# Mutating a minibinder against a flagellar protein

The target was the flagellar basal-body/hook protein C-terminal domain-containing protein.

Target sequence: MTSAISNALSGAQVQTKRVAASAHNVAAATVTVPSDAAEQEAGPLRVDPVSAVGGGARGQTRFLAPGYLPTYDPGDPQADAKGLVARPNVSLEQETVRQIEAQRAYEANLKVLQTGDAMLGSLLDHSS

Starting binder sequence: SSLRGISIKVLKYLAKAVKANPGSSTIKQVFKNNVEFAKKIFEFDDDEGDDEETERLLEEELEAFLALAKKIQ

All structures were predicted, and each effect came from comparing computed interfaces rather than from measurement.

## Trial 1: L3A/I27E

Under L3A/I27E, predicted affinity moved downward, and the binder could not be placed reliably. Binder L3, in the first helix, had rested against target Q13, while I27, in the second, had only grazed target V26 and T30. Alanine removes packing surface and glutamate brings charge near a valine, so either could have hurt. The starting sequence remained the working design.

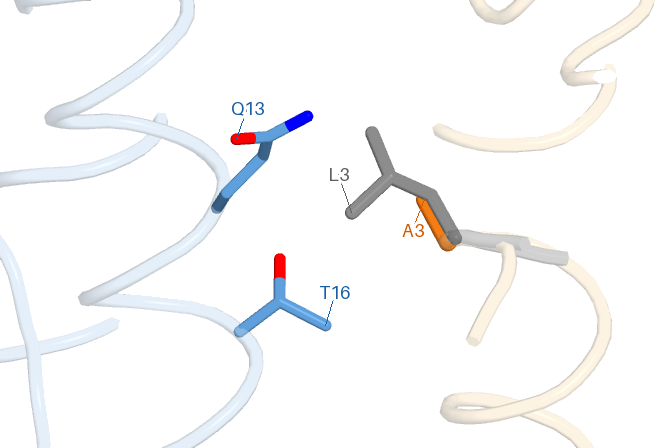
L3A overlaid on the earlier pose, with the old side chain gray, the new one orange, and target Q13 and T16 blue. Throughout, dashed lines are the polar contacts of just the one model drawn; the text follows the consensus of the predictions, so the two can differ.

## Trial 2: Y13K/F37L

As a result of Y13K/F37L, predicted affinity roughly held. Binder Y13 had lain against target A23 and H24, whereas lysine kept only H24. On the second helix, leucine preserved F37's contacts with target Q103 and Y106 and reached target V19, which binder V10 no longer touched. These exchanges may have balanced out, and the pair was not kept.

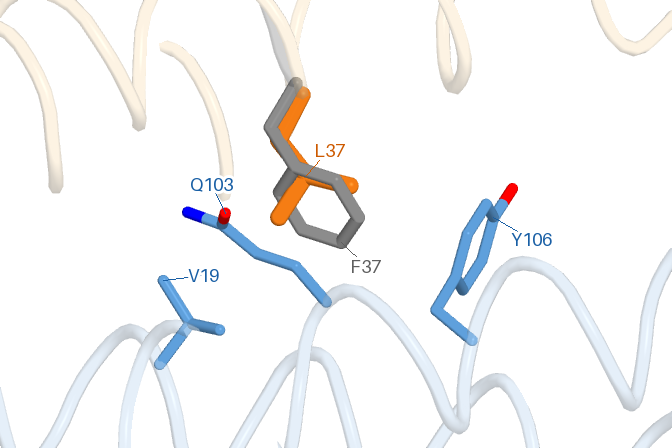
F37L beside target V19, Q103 and Y106.

## Trial 3: F37L

For F37L alone, the computed verdict was destabilizing for binding. The aromatic ring that had met target Q103 and Y106 was gone, and the binder's placement became uncertain. A flat ring may suit that surface better, though the contacts do not explain why leucine was tolerated alongside Y13K.

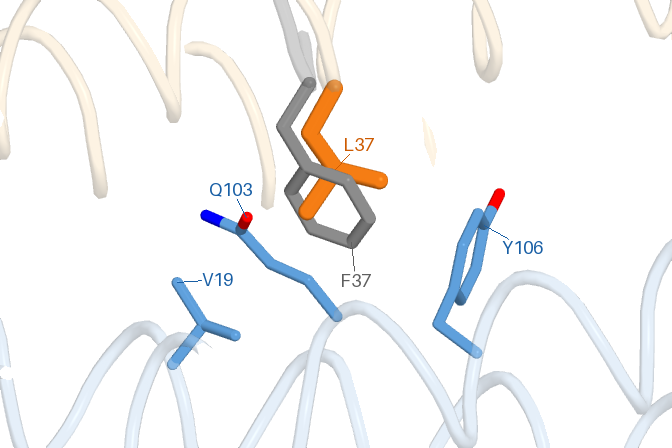
F37L with target V19, Q103 and Y106.

## Trial 4: K40R

Under K40R, predicted affinity hardly moved. Lysine and arginine both formed a salt bridge from the binder's second helix to target E107, suggesting that positive charge mattered more than the shape carrying it. The working design kept lysine.

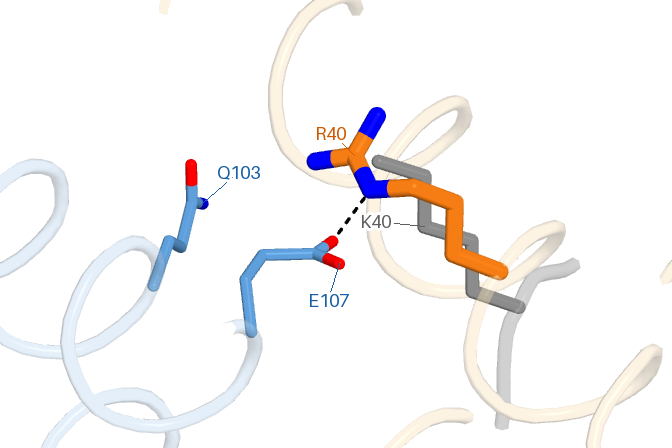
K40R near target Q103 and E107.

## Trial 5: Y13R/F37S

As a result of Y13R/F37S, predicted affinity decreased, and no dependable bound arrangement emerged. Each interface helix lost an aromatic ring: Y13 had covered target A23 and H24, and F37 target Q103 and Y106. Serine is probably too small and polar to replace phenylalanine, but its effect was not isolated.

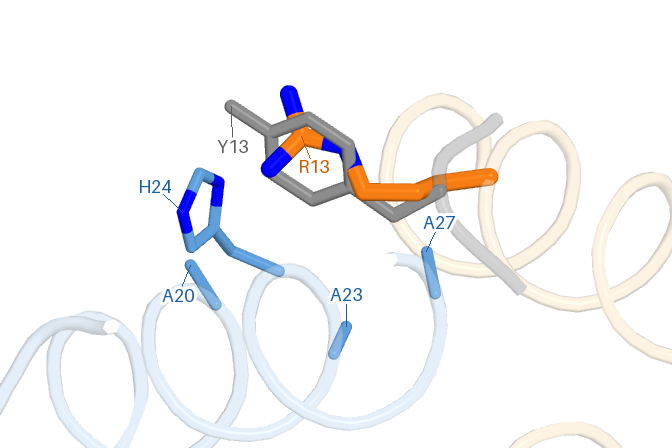
Y13R beside target A20, A23, H24 and A27.

## Trial 6: L3M/N34H

The L3M/N34H variant was predicted to destabilize binding, and its position was left unresolved. Binder N34, on the second helix, had hydrogen-bonded to target Q99 and Q103, a geometry that histidine's ring may not reproduce. The more flexible methionine could also have loosened L3's contact with target Q13.

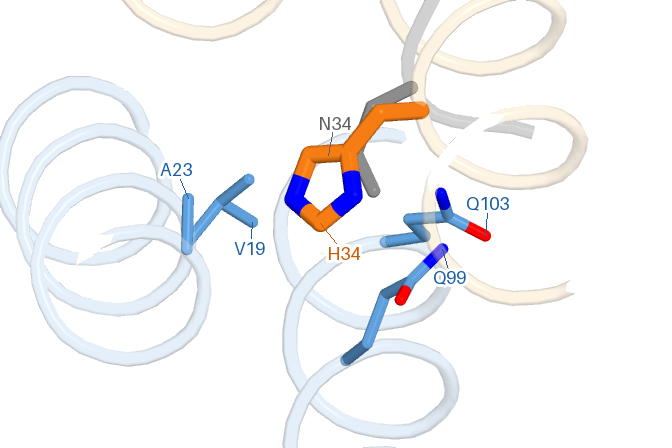
N34H among target V19, A23, Q99 and Q103.

## Trial 7: Y13R/A17L

Under Y13R/A17L, modelled affinity moved downward, with no trustworthy view of the new contacts. Binder A17 had sat against target A27, a helical turn from where Y13 met target A23 and H24. Facing alanines let helices approach closely, so leucine may have crowded them, although losing the tyrosine could equally be responsible.

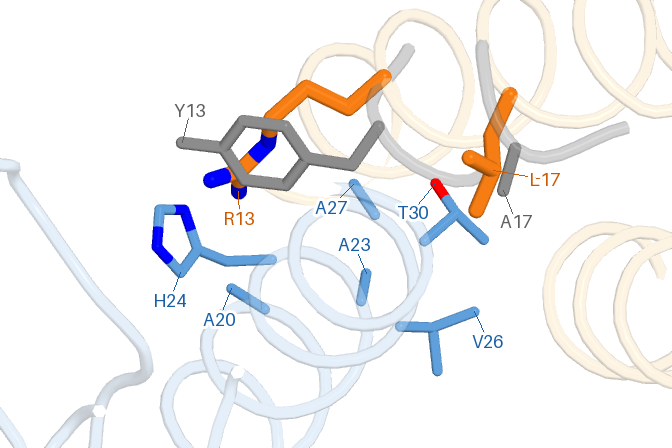
Y13R/A17L facing target A23, H24, V26, A27 and T30.

## Trial 8: V30D/F44L

As a result of V30D/F44L, expected affinity decreased, and the binding geometry became doubtful. Binder F44, in the loop after the second helix, had covered hydrophobic target L110 and L113, while V30 had skimmed target T96 and Q99. Reduced coverage by leucine and partial burial of aspartate's charge are both plausible costs.

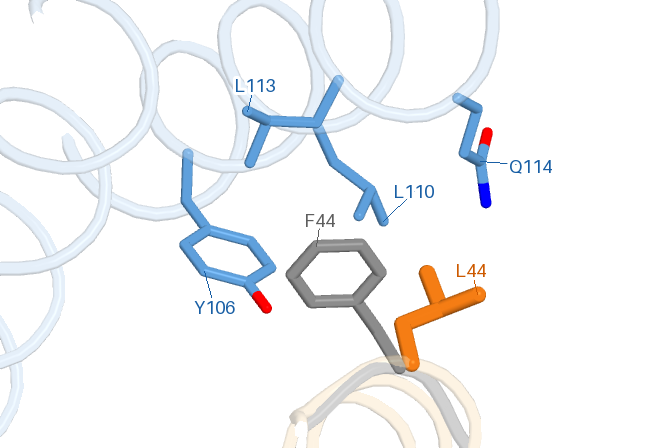
F44L overlaid on the earlier pose, near target Y106, L110, L113 and Q114.

## Trial 9: Y13K/K40D

For Y13K/K40D, the prediction was weaker binding, without a settled placement. Aspartate put a negative charge where binder K40 had paired with the negative target E107. Repulsion is a reasonable inference, but Y13's ring against target A23 and H24 was removed too. The working design was still the starting sequence.

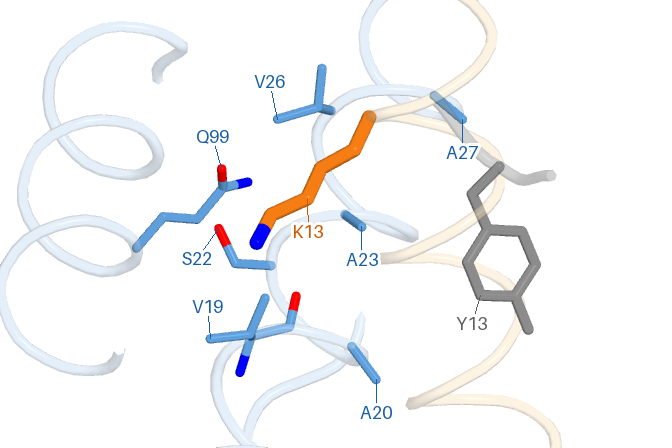
Y13K overlaid on the earlier pose, with target residues including A20, A23 and A27.

## Trial 10: I6D/I41V

Under I6D/I41V, predicted affinity moved upward. Binder position 6 still touched target T16, and position 41 still touched target Y106, so the contacts do not explain the gain. Aspartate may suit the polar surroundings of T16, or the smaller valine may settle more easily against the tyrosine. Both mutations entered the working design.

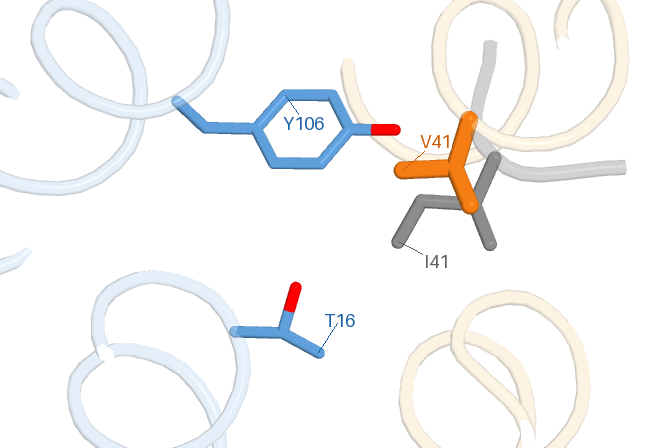
I41V beside target T16 and Y106.

## Trial 11: N34Y/F37N

As a result of N34Y/F37N, predicted affinity decreased, and the binder shifted. Y34 exchanged the hydrogen bonds to target Q99 and Q103 for packing against target V19 and Y106. Binder N37 kept Y106, lost Q103 and hydrogen-bonded to target E107.

The first helix also changed partners: binder S7 gained a hydrogen bond to target Y106, while binder L3 left target Q13 and Y106. The new contacts apparently did not repay the losses.

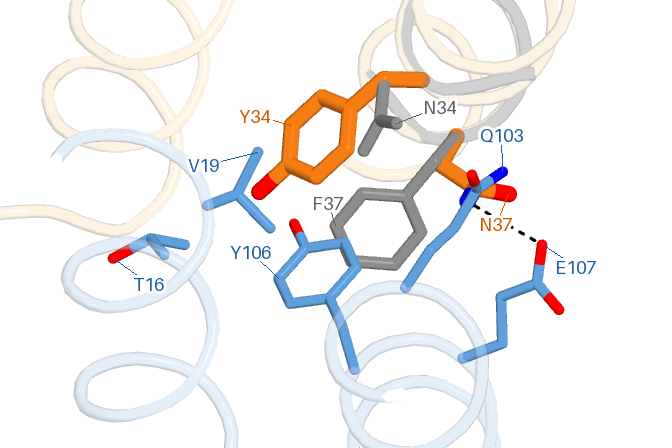
N34Y/F37N near target V19, Q103, Y106 and E107, with the old binder overlaid on the new pose.

## Trial 12: N34L/K40Y

The computed verdict on N34L/K40Y was strongly destabilizing for binding, and the complex was poorly defined. Leucine cannot make N34's side-chain hydrogen bonds to target Q99 and Q103, and tyrosine cannot make K40's salt bridge to target E107. Removing these polar anchors together probably explains the drop, though their shares are unknown.

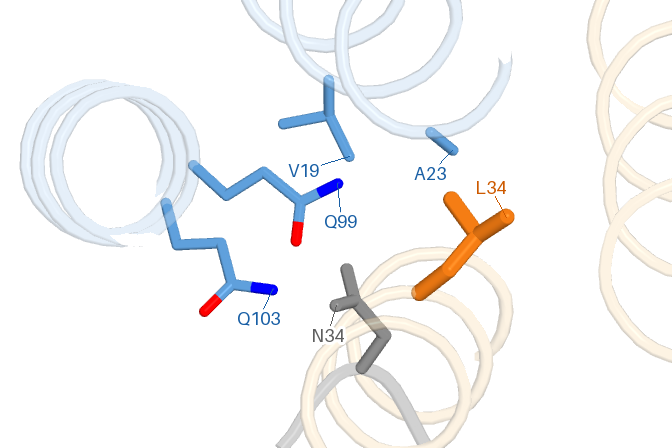
N34L among target V19, A23, Q99 and Q103.

## Trial 13: L14S/N34F

Under L14S/N34F, predicted affinity moved sharply downward, and the binder found no convincing position. Serine removed the hydrophobic bulk that L14 had set against target A23 and V26. Phenylalanine put a nonpolar ring where N34 had bonded to target Q99 and Q103. Either mismatch could have contributed.

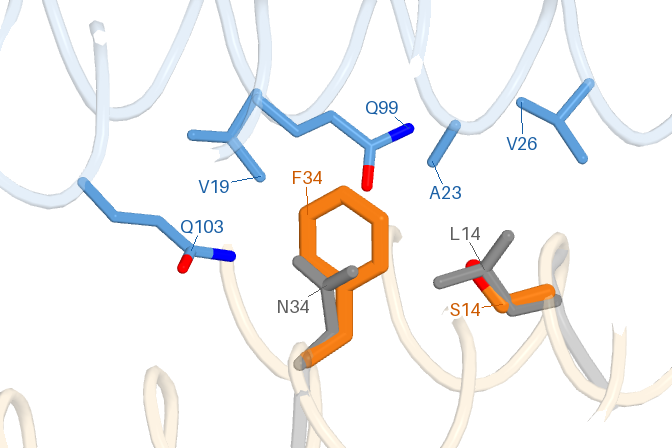
L14S/N34F overlaid on the earlier pose, with target A23, V26, Q99 and Q103.

## Trial 14: N34F

As a result of N34F alone, predicted affinity decreased steeply, again with uncertain placement. A large loss therefore did not require L14S. Every variant replacing N34 had fared worse, consistent with target Q99 and Q103 preferring a compact hydrogen-bonding partner. The working design kept asparagine.

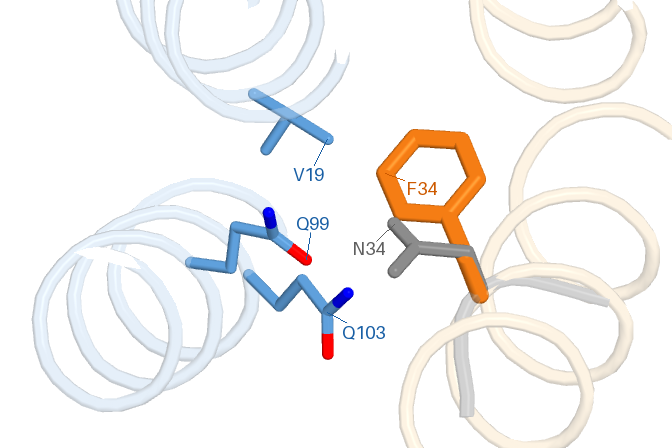
N34F overlaid on the earlier pose, beside target V19, Q99 and Q103.

## Trial 15: A20R/N21Q

The A20R/N21Q variant was predicted to stabilize binding. Binder A20, at the end of the first helix, had made no lasting contact. Arginine reached along target T30 and V31 and hydrogen-bonded to T30 and the backbone of target A27. In the adjoining loop, Q21 still touched T30 but lacked N21's hydrogen bond to it.

Elsewhere, binder D6 gained a hydrogen bond to target T16, and binder A17 met target V26. Arginine's reach offers a plausible explanation, but it was not tested alone. Both mutations joined the working design.

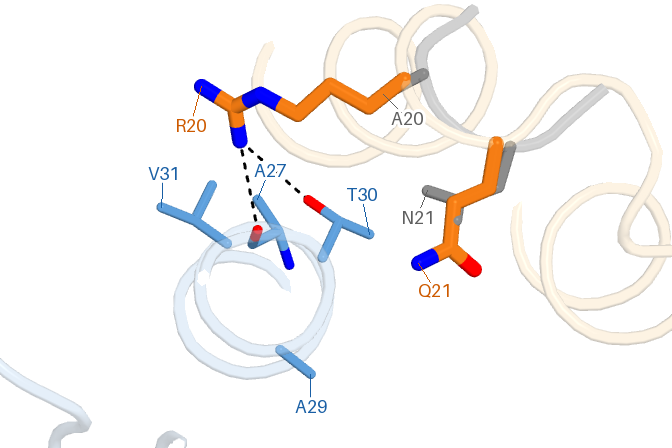
A20R/N21Q beside target A27, A29, T30 and V31.

## Trial 16: L14I

Under L14I, modelled affinity moved far downward. Leucine had contacted target A23 and V26, whereas isoleucine kept only A23. Along the same helix, binder L3 lost target A12 and Y106, and binder D6 lost its hydrogen bond to target T16. Isoleucine branches closer to the backbone, which may have disturbed how the whole helix sat. Leucine stayed.

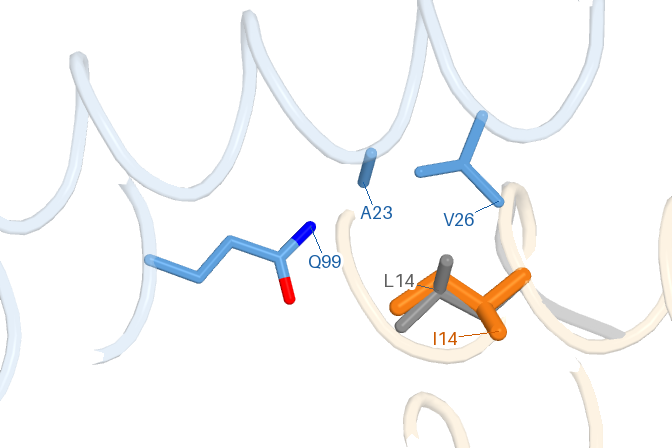
L14I near target A23, V26 and Q99.

## Trial 17: V41L

As a result of V41L, predicted affinity decreased greatly. Leucine still touched target Y106, and binder V30 gained target V26, but binder L3 lost target A12, Q13 and Y106. Size alone seems an unlikely cause, since the starting isoleucine was equally large and left L3 against Q13. Leucine's different branching may have displaced L3. Valine stayed.

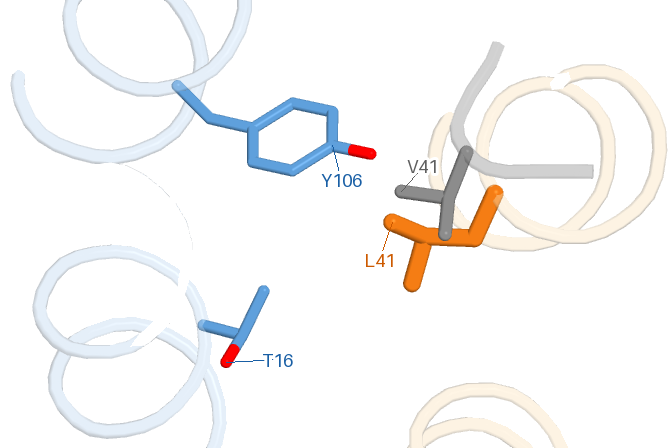
V41L beside target T16 and Y106.

## Trial 18: V30L

For V30L, the computed verdict was stabilizing for binding. Valine on the binder's second helix had scarcely reached target T96 and Q99. The longer leucine settled against target V26 and T96, probably filling spare space. Binder D6 also gained packing against target T16 and a salt bridge to target K17, and binder F37 reached T16. The mutation was kept.

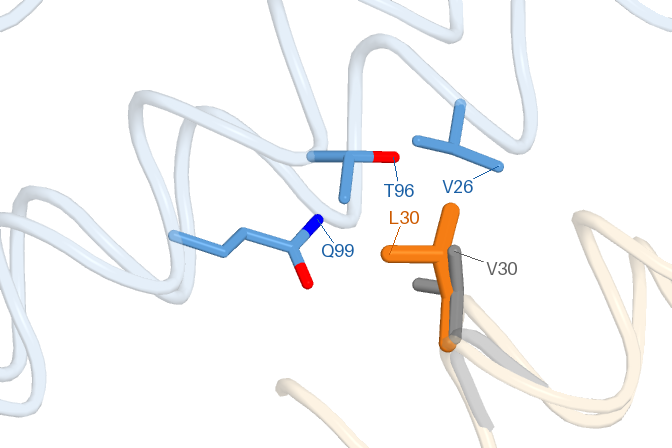
V30L among target V26, T96 and Q99.

## The resulting design

The best design carried I6D/A20R/N21Q/V30L/I41V and was predicted to bind far better than the start, with a confidently modelled interface.

Final binder sequence: SSLRGDSIKVLKYLAKAVKRQPGSSTIKQLFKNNVEFAKKVFEFDDDEGDDEETERLLEEELEAFLALAKKIQ

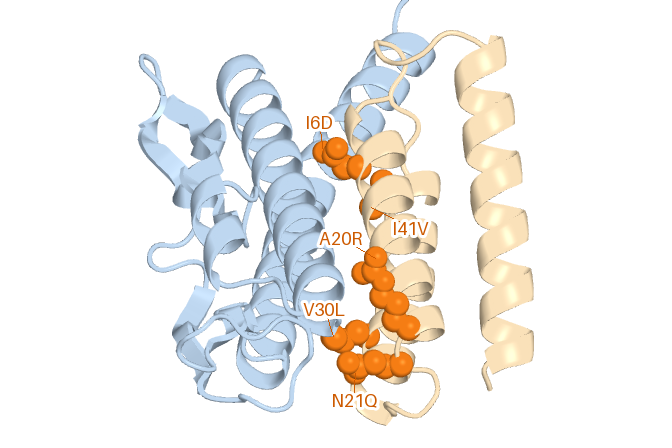
The final complex, with the target pale blue, the binder pale orange and the side chains that differ from the start as orange spheres.

## What this target wants from a binder

The predictions favor two helices with closely fitted nonpolar side chains. On the first, binder L3, V10, Y13, L14 and A17 followed the target helix from A12 to A27. On and just beyond the second, they favor leucine at 30 against target V26 and T96, phenylalanine at 37 and valine at 41 against target Y106, and phenylalanine at 44 over target L110 and L113.

They also favor specific polar partners: asparagine at binder position 34 for target Q99 and Q103, and lysine or arginine at 40 for target E107. Binder D6 beside target T16 and K17, and binder R20 and Q21 beside target T30, belong to the favored design too, although each arrived in a paired mutation.

The predictions argue against bulky or nonpolar residues at binder position 34 and, less directly, against negative charge at 30 or 40 and small polar residues at 14 or 37. Even conservative swaps need care, since L14I and V41L each caused a large predicted loss while keeping the position hydrophobic.